Designing a minibinder against a FeoA-like domain

The target was a ferrous iron transporter FeoA-like domain-containing protein from unclassified Candidatus Margulisiibacteriota, and the sequence used may cover only one domain of it.

Target sequence: MFPLVMLNVGELAQVSEVFYRQTGDDVYLERLESMGIRSGREISVVTNNRNGPLVVLVGNSRIALARNIAKKIMVRRI

Starting design, an 88-residue minibinder: SRRRVAPVILFDDDENENGVIVAAVIYRDEDGRLRFRLLVLPPADAANAEELVLESEEAEEHDVPPGATEEDAFEEALRRGWEVLRRQ

The predicted pose of the binder on its target:
Amino acid sequence: MFPLVMLNVGELAQVSEVFYRQTGDDVYLERLESMGIRSGREISVVTNNRNGPLVVLVGNSRIALARNIAKKIMVRRI
Amino acid sequence: SRRRVAPVILFDDDENENGVIVAAVIYRDEDGRLRFRLLVLPPADAANAEELVLESEEAEEHDVPPGATEEDAFEEALRRGWEVLRRQ
Repeated sequence: MFPLVMLNVGELAQVSEVFYRQTGDDVYLERLESMGIRSGREISVVTNNRNGPLVVLVGNSRIALARNIAKKIMVRRI
Repeated sequence: SRRRVAPVILFDDDENENGVIVAAVIYRDEDGRLRFRLLVLPPADAANAEELVLESEEAEEHDVPPGATEEDAFEEALRRGWEVLRRQ
């Protein structure tokens, strides 16, 4: 598994783990899950320009994420 | 009336200390013109974001130039939505 920020446009992956730093990051996990990002979900990259947000497709939503968030979401290619 | 043409776009940045997200919906109006709406939301409203964006008086309305493609509208909504989020 590897960080979502490393996934290339056109690659399909599955969310493995959504872990942040230590204790106290539960609020961010809940935010991601409310937007549909949780373990087991299929995820693909719509755009990945280094000067902008990472845009992904999950379920029936497109999500523009700060790259710092995308570094903390672990995926595996499928 | 309004016909959505793409999935709702959600914008998030964990450096936004106000803890809000932005949502954008691209649609065609009654004349077939592409437009989009933007709304700042608490994250708890993400599951209902499409309805909230389309119905709220607080949402910002944006035109897309005549002749624009749906891809053009997506790029503009992306740019504007990210810009709005960063100001929060």

The site centered on the target strand running from S61 to L65. On one side lay helical residues, including Y28, R31, L32, M35 and I69, and on the other lay V46, P53 and V55. All structures and changes in binding described here were computed, and none was measured in the lab.

In the starting design, binder V8, L10 and D12 made backbone hydrogen bonds with target R62, A64 and A66, pairing the binder's first strand with the target's. Binder D12 and D14 formed salt bridges with target R31 and K72, respectively. From the binder's second helix, F74, L78 and W82 covered the surface around target V46, V55 and P53.

Trial 1 made the edit A47E, and predicted affinity stayed about level. The alanine, in a binder loop, only grazed target S34, and the glutamate did the same. The added charge found no partner at this margin of the site, and the starting design remained the running best.

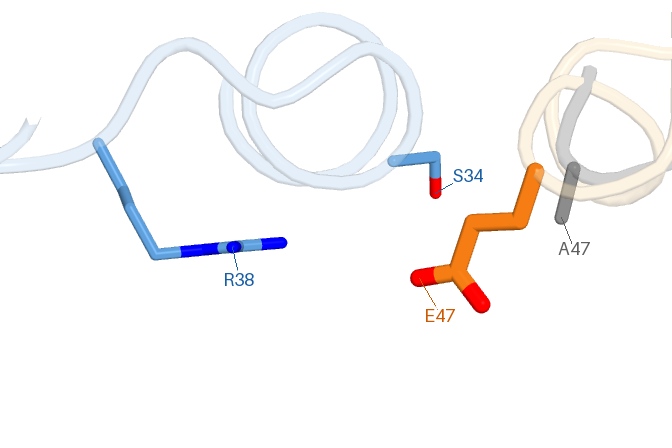
A47E near target S34 and R38, with the old side chain in gray, the new one in orange and target residues in blue. These views use one predicted model apiece and draw its polar contacts as dashes; the discussion ignores those that don't recur across predictions.

Trial 2, V8T+L10F+D12S, was predicted to be tolerated, with no clear gain. Binder T8 lost the valine's contact with target S61, while the larger F10 reached target S61 and I63 as well as M35. Binder S12 gave up the salt bridge to target R31. All three positions kept their backbone hydrogen bonds, so the strand pairing survived, and the side-chain gains and losses may have cancelled. The edits were not kept.

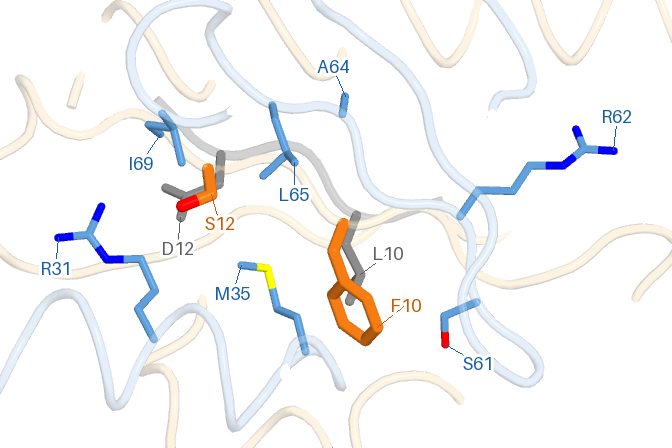
D12S and L10F among target R31, M35, R62, A64 and I69.

In trial 3, F11L+D13N+D14E, predicted affinity decreased. Binder F11 had rested on target A64 and D13 on target A66, while D14 had touched target Y28 and I69 and paired with K72. The variant could not be placed reliably on the target, so its contacts were unknown. These seemingly conservative edits may have disturbed the end of the paired strand, but none could be blamed individually, and all were dropped.

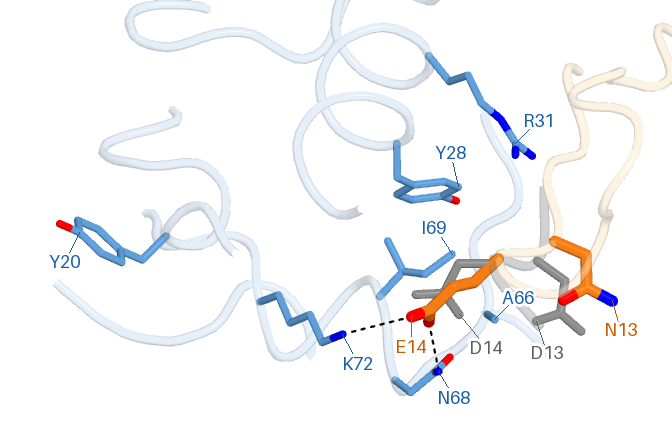
D14E and D13N near target Y28, A66, I69 and K72.

Trial 4 introduced N18G+P43A, which was computed to be favorable. Binder N18 had no consistent contact, whereas G18 made a hydrogen bond to target R31 through its backbone. Binder A43 lay against that arginine as the proline had, and binder N16 also engaged it. Both edits loosen the backbone and may have let the loops settle around target R31, though their shares could not be separated. This variant became the running best.

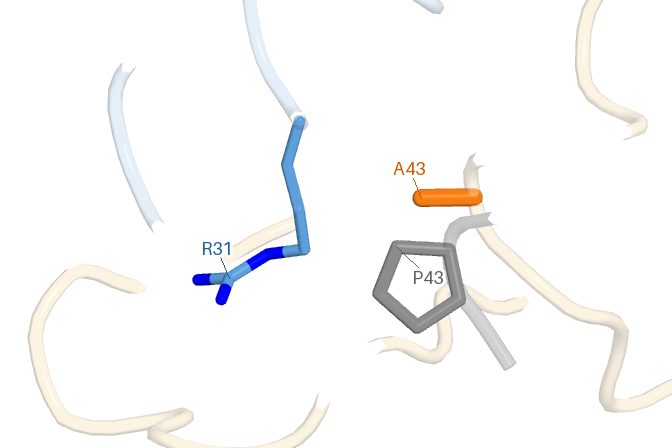
P43A beside target R31.

With P7T+L10I+D12N in trial 5, predicted affinity fell sharply, and no dependable binding arrangement emerged. Binder P7 had leaned on target S61 and R62, L10 on target M35 and S61, and D12 had held the salt bridge to target R31. Losing that charge seemed an incomplete explanation, since the serine in trial 2 had lost it too. Removing a rigid proline or branching the side chain at position 10 may also have mattered. The running best was unchanged.

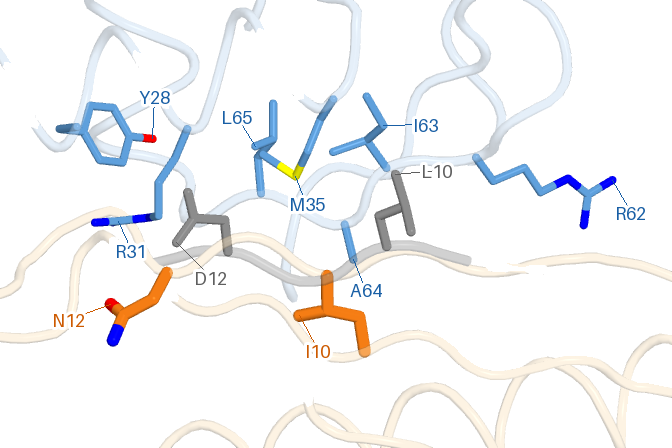
D12N and L10I, with the variant laid onto the earlier design's pose, near target R31, M35, R62 and A64.

Trial 6, P7D+D12L, ranked about even with the running best. Binder D7 lost contact with target S61 but formed a salt bridge with target R62. Binder L12 traded the aspartate's salt bridge for contacts with target R31, L32, M35, L65 and I69, and added a backbone hydrogen bond to target A66. That largely nonpolar pocket looked well suited to leucine, yet the pair brought no net benefit and was not kept.

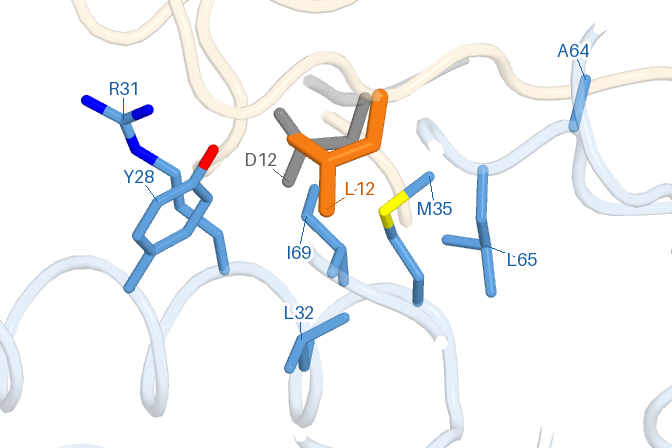
D12L among target R31, L32, M35, L65 and I69.

Trial 7 combined F11H+I21L+A43I and was predicted to be severely damaging. The original binder residues had touched target A64, M35 and R31, respectively, and the variant had no trustworthy placement. A more polar ring at 11, a reshaped side chain in the second strand at 21, or extra bulk at 43 could each have spoiled the fit. The set was discarded.

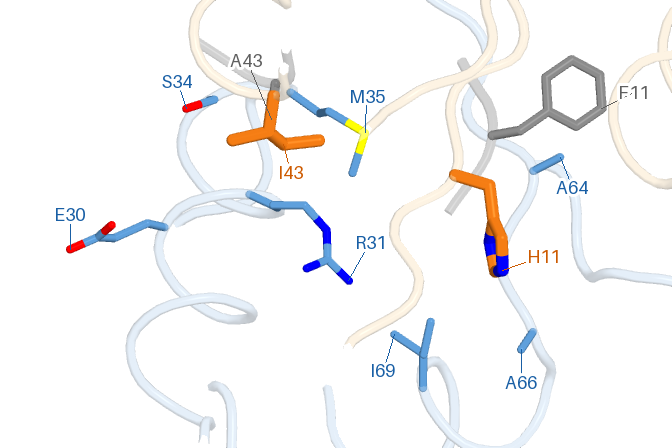
F11H and A43I, with the variant laid onto the earlier design's pose, near target R31, M35 and A64.

Trial 8 tested P7D alone, and predicted affinity was much lower. The proline had sat against target S61 and R62, and with aspartate there the complex could not be modelled with confidence. Proline may have helped shape the loop leading into the paired strand. Because this variant differed from trial 6 only in lacking D12L, the leucine had apparently offset a costly edit there. Binder P7 stayed.

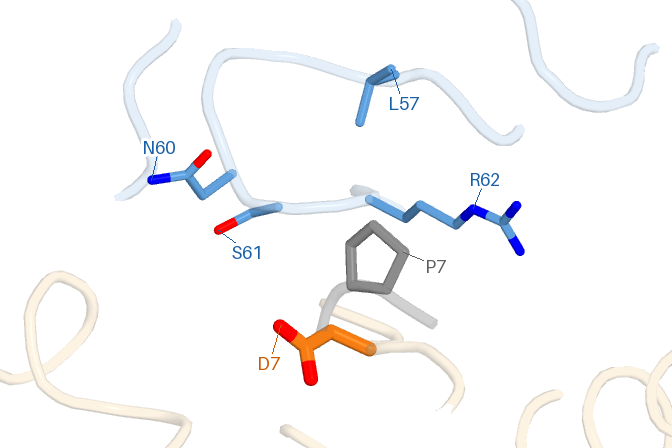
P7D, with the variant laid onto the earlier design's pose, near target S61 and R62.

In trial 9, D12L+A44P+V84L was predicted to be advantageous. Binder L12 again filled the pocket lined by target R31, L32, M35, L65 and I69, with backbone bonds to target A64 and A66. Binder P44 met target R31 and M35, where alanine had only brushed target S34, and helix position 84 had no regular contact before or after. Trials 6 and 8 pointed to burial of L12 as a likely contributor, although this trial did not isolate it. All three edits entered the running best.

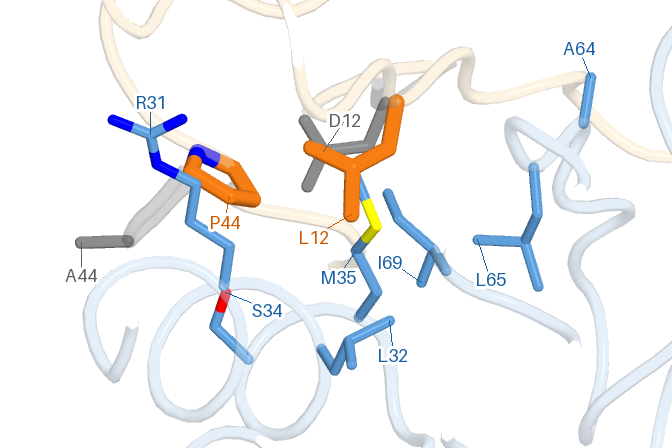
D12L and A44P among target R31, L32, M35, L65 and I69.

Trial 10, A6D+D14Y+A46Q, ranked worse. Binder D6 gained a salt bridge with target R62, which the alanine had scarcely reached. Binder Y14 kept the aspartate's contacts with target Y28 and I69 and added target N68, while Q46 lost the alanine's faint contacts with target S34, M35 and S61. The interface looked richer on balance, so the contacts did not explain the decline. The edits were dropped.

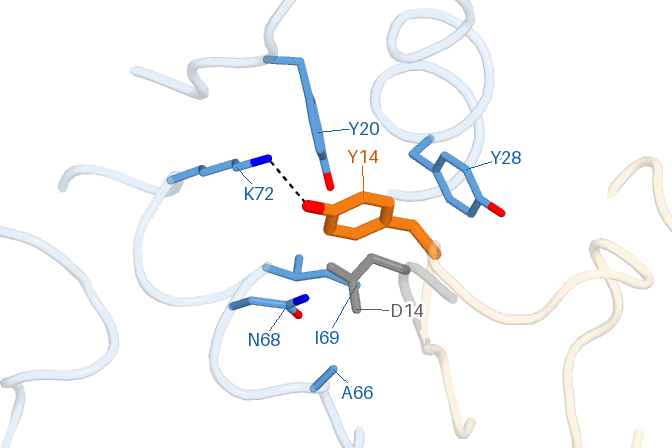
D14Y near target Y28, N68, I69 and K72.

Trial 11 tried A47E on the current running best, and predicted affinity was essentially unchanged. Neither alanine nor glutamate held any contact with the target. As in trial 1, this loop position seemed indifferent to the added charge, and the alanine was retained.

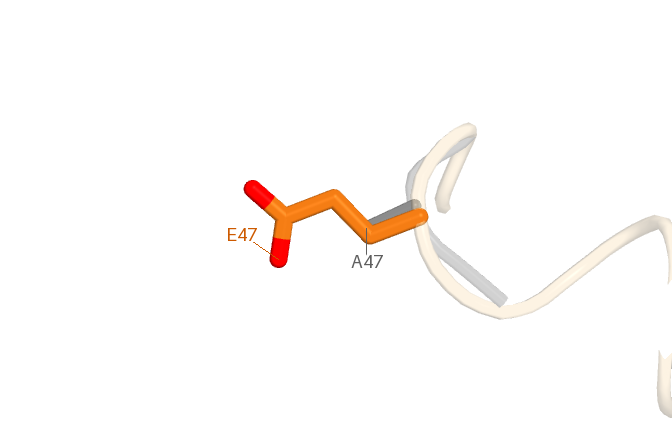
A47E, with no target residue close enough to be drawn.

In trial 12 the edit was L85V, and predicted affinity increased. Neither side chain at this position in the binder's second helix made lasting contact with the target. Elsewhere, binder L12 reached target Y28, binder N16 made a backbone hydrogen bond to it, and binder D14 shifted its packing from target Y28 to A66. The benefit was presumably indirect, perhaps a small change in how the binder sat. V85 was carried forward in the new running best.

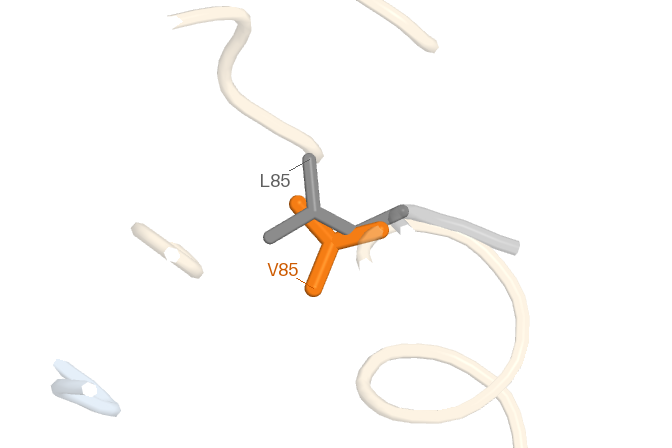
L85V, with no target residue near enough to appear.

Trial 13, L12F+L78M, was computed to be unfavorable. Binder F12 touched the same pocket residues as the leucine, and M78 still met target V55. However, binder D14 lost its contact with target A66, and binder F74 lost target V46. The ring may have been too bulky for the pocket, or the flexible methionine a poorer support on the helix, but the trial could not tell these apart. Both leucines stayed.

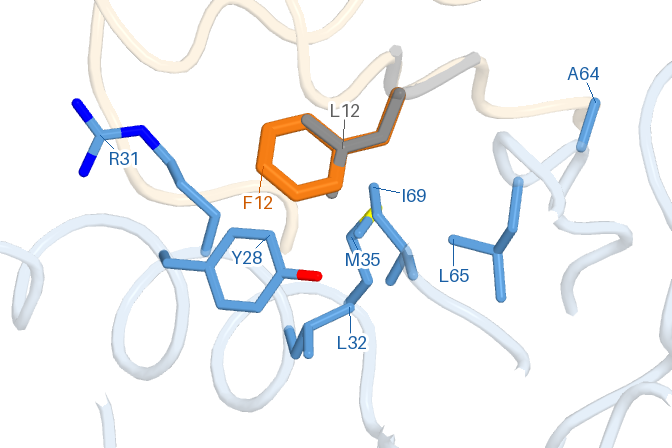
L12F among target Y28, R31, L32, M35, L65 and I69.

For F11Y+F74M in trial 14, predicted affinity barely moved. Binder Y11 lay on target A64 as phenylalanine had, suggesting room for a hydroxyl. Binder M74 kept target R62 but lost V46, while binder W82 picked up target A64. Both positions seemed to allow a similar large side chain, and the running best stood.

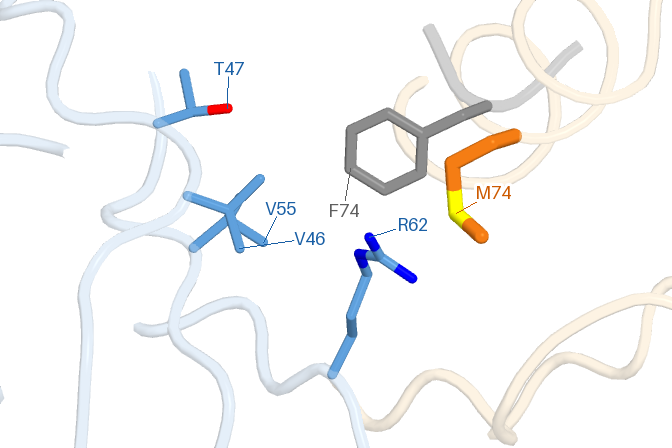
F74M near target V46, T47, V55 and R62.

Trial 15, V8N+D13M+G18K, ranked far worse and gave no reliable model of the complex. Binder V8 had made a backbone bond to target R62, D13 had only skimmed target Y28, A66 and I69, and G18 had bonded to target R31. Asparagine favors an extended backbone less than valine does, and lysine would bring a positive charge near the arginine. Either could have contributed, and none of the edits was kept.

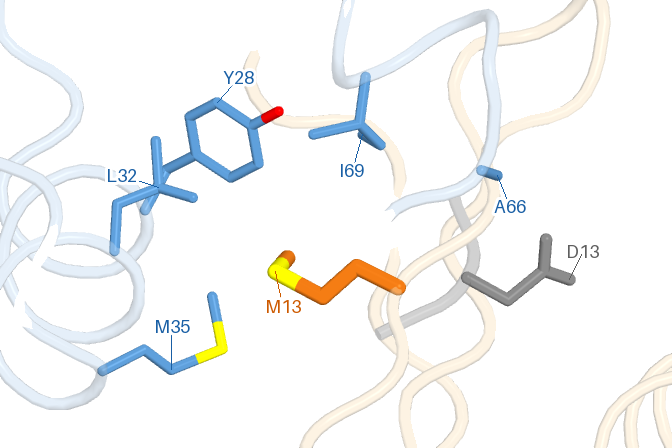
D13M near target Y28, L32, M35, A66 and I69.

Trial 16 made D72E+E76A+V85L, and predicted affinity dropped steeply. None of these binder helix positions engaged the target steadily in either form. Even so, binder D14 lost its contact with target A66 and its hydrogen bond to N68, and binder G18 lost its bond to target R31. Undoing the edit from trial 12 probably accounted for some of the loss, and the other edits may have altered the helix. The variant was set aside.

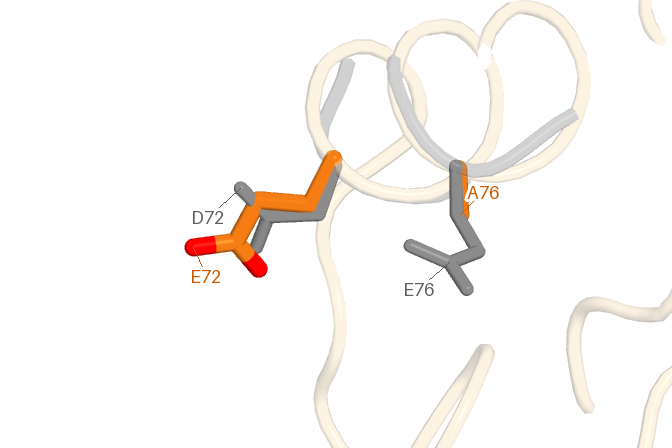
D72E and E76A, with no target residue within drawing range.

Trial 17, G18N, was predicted to be tolerated and left the ranking about the same. The restored asparagine made the same hydrogen bond to target R31 as the glycine, through its backbone. Glycine was therefore apparently not essential in this setting, which cautioned against crediting it alone for trial 4. The running best kept G18.

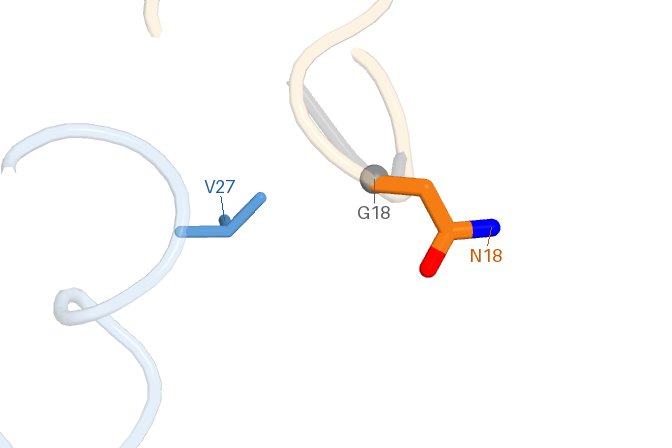
G18N near target V27.

In trial 18, V8W+P44Y was computed to be strongly unfavorable. Binder W8 kept the backbone bond to target R62 and added contact with S61. Binder Y44 just reached target S34, where the proline had lightly touched R31. Meanwhile binder G18 and G19 lost their bonds to target R31, and binder L12 lost target Y28. The large rings may have displaced the binder's loops from the target helix, and neither was kept.

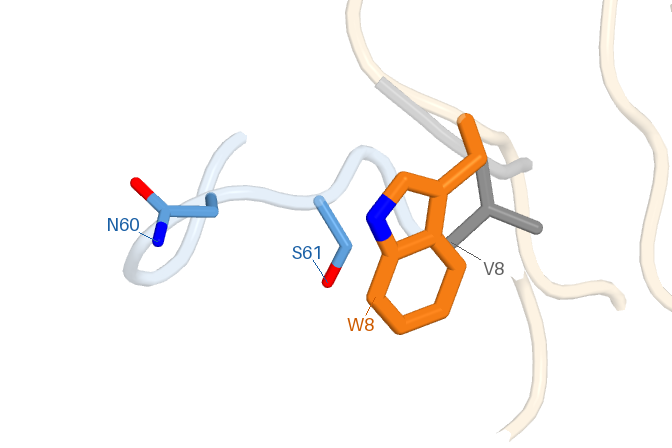
V8W beside target N60 and S61.

Trial 19, E15F+I21Y, gave a much lower predicted affinity. Binder loop position 15 made only glancing contact with target Y28 either way, so the phenylalanine probably stayed exposed. Binder Y21 kept target M35 but lost the isoleucine's contact with R31, and binder G18 lost its bond to that arginine. Tyrosine may have fitted this spot poorly, though it was not tested alone. The edits were discarded.

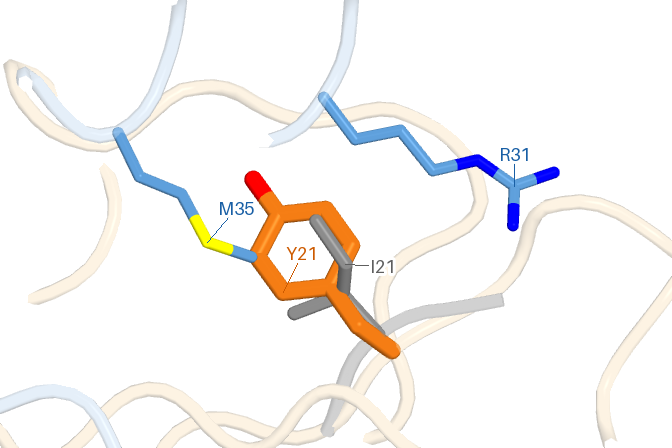
I21Y near target R31 and M35.

The best design overall was the one from trial 12, carrying D12L+N18G+P43A+A44P+V84L+L85V. It ranked far better than the starting design, and its interface was predicted with confidence.

Final design: SRRRVAPVILFLDDENEGGVIVAAVIYRDEDGRLRFRLLVLPAPDAANAEELVLESEEAEEHDVPPGATEEDAFEEALRRGWELVRRQ

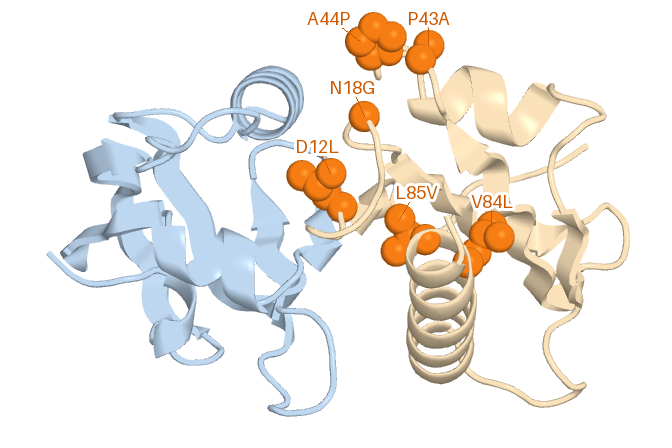
The whole final complex, with the target in pale blue, the binder in pale orange and the side chains that differ from the start as orange spheres.

For this target, the predictions favored a binder strand whose backbone at positions 8, 10 and 12 paired with target R62, A64 and A66. At binder position 12 they favored leucine, set into the pocket of target Y28, R31, L32, M35, L65 and I69, over a salt-bridging aspartate. The best design also had proline at 7 against target S61, aliphatic L10 and I21 on target M35, and an aromatic ring at 11 over target A64. Its loop held target Y28, N68 and R31 through hydrogen bonds from D14 and the backbones of 16, 18 and 19. Large nonpolar side chains at binder 74, 78 and 82 covered target V46, V55 and P53, and valine was preferred to leucine at 85 despite making no steady contact.

The clearest edit to avoid was P7D, which was predicted to be very damaging on its own. Variants with new aromatic rings at binder 8, 12, 14, 15, 21 or 44 also ranked worse, though always with other edits present. Variants that added a salt bridge to target R62 brought no predicted gain, and several of the largest predicted losses coincided with broken backbone hydrogen bonds from the binder's loop to target R31.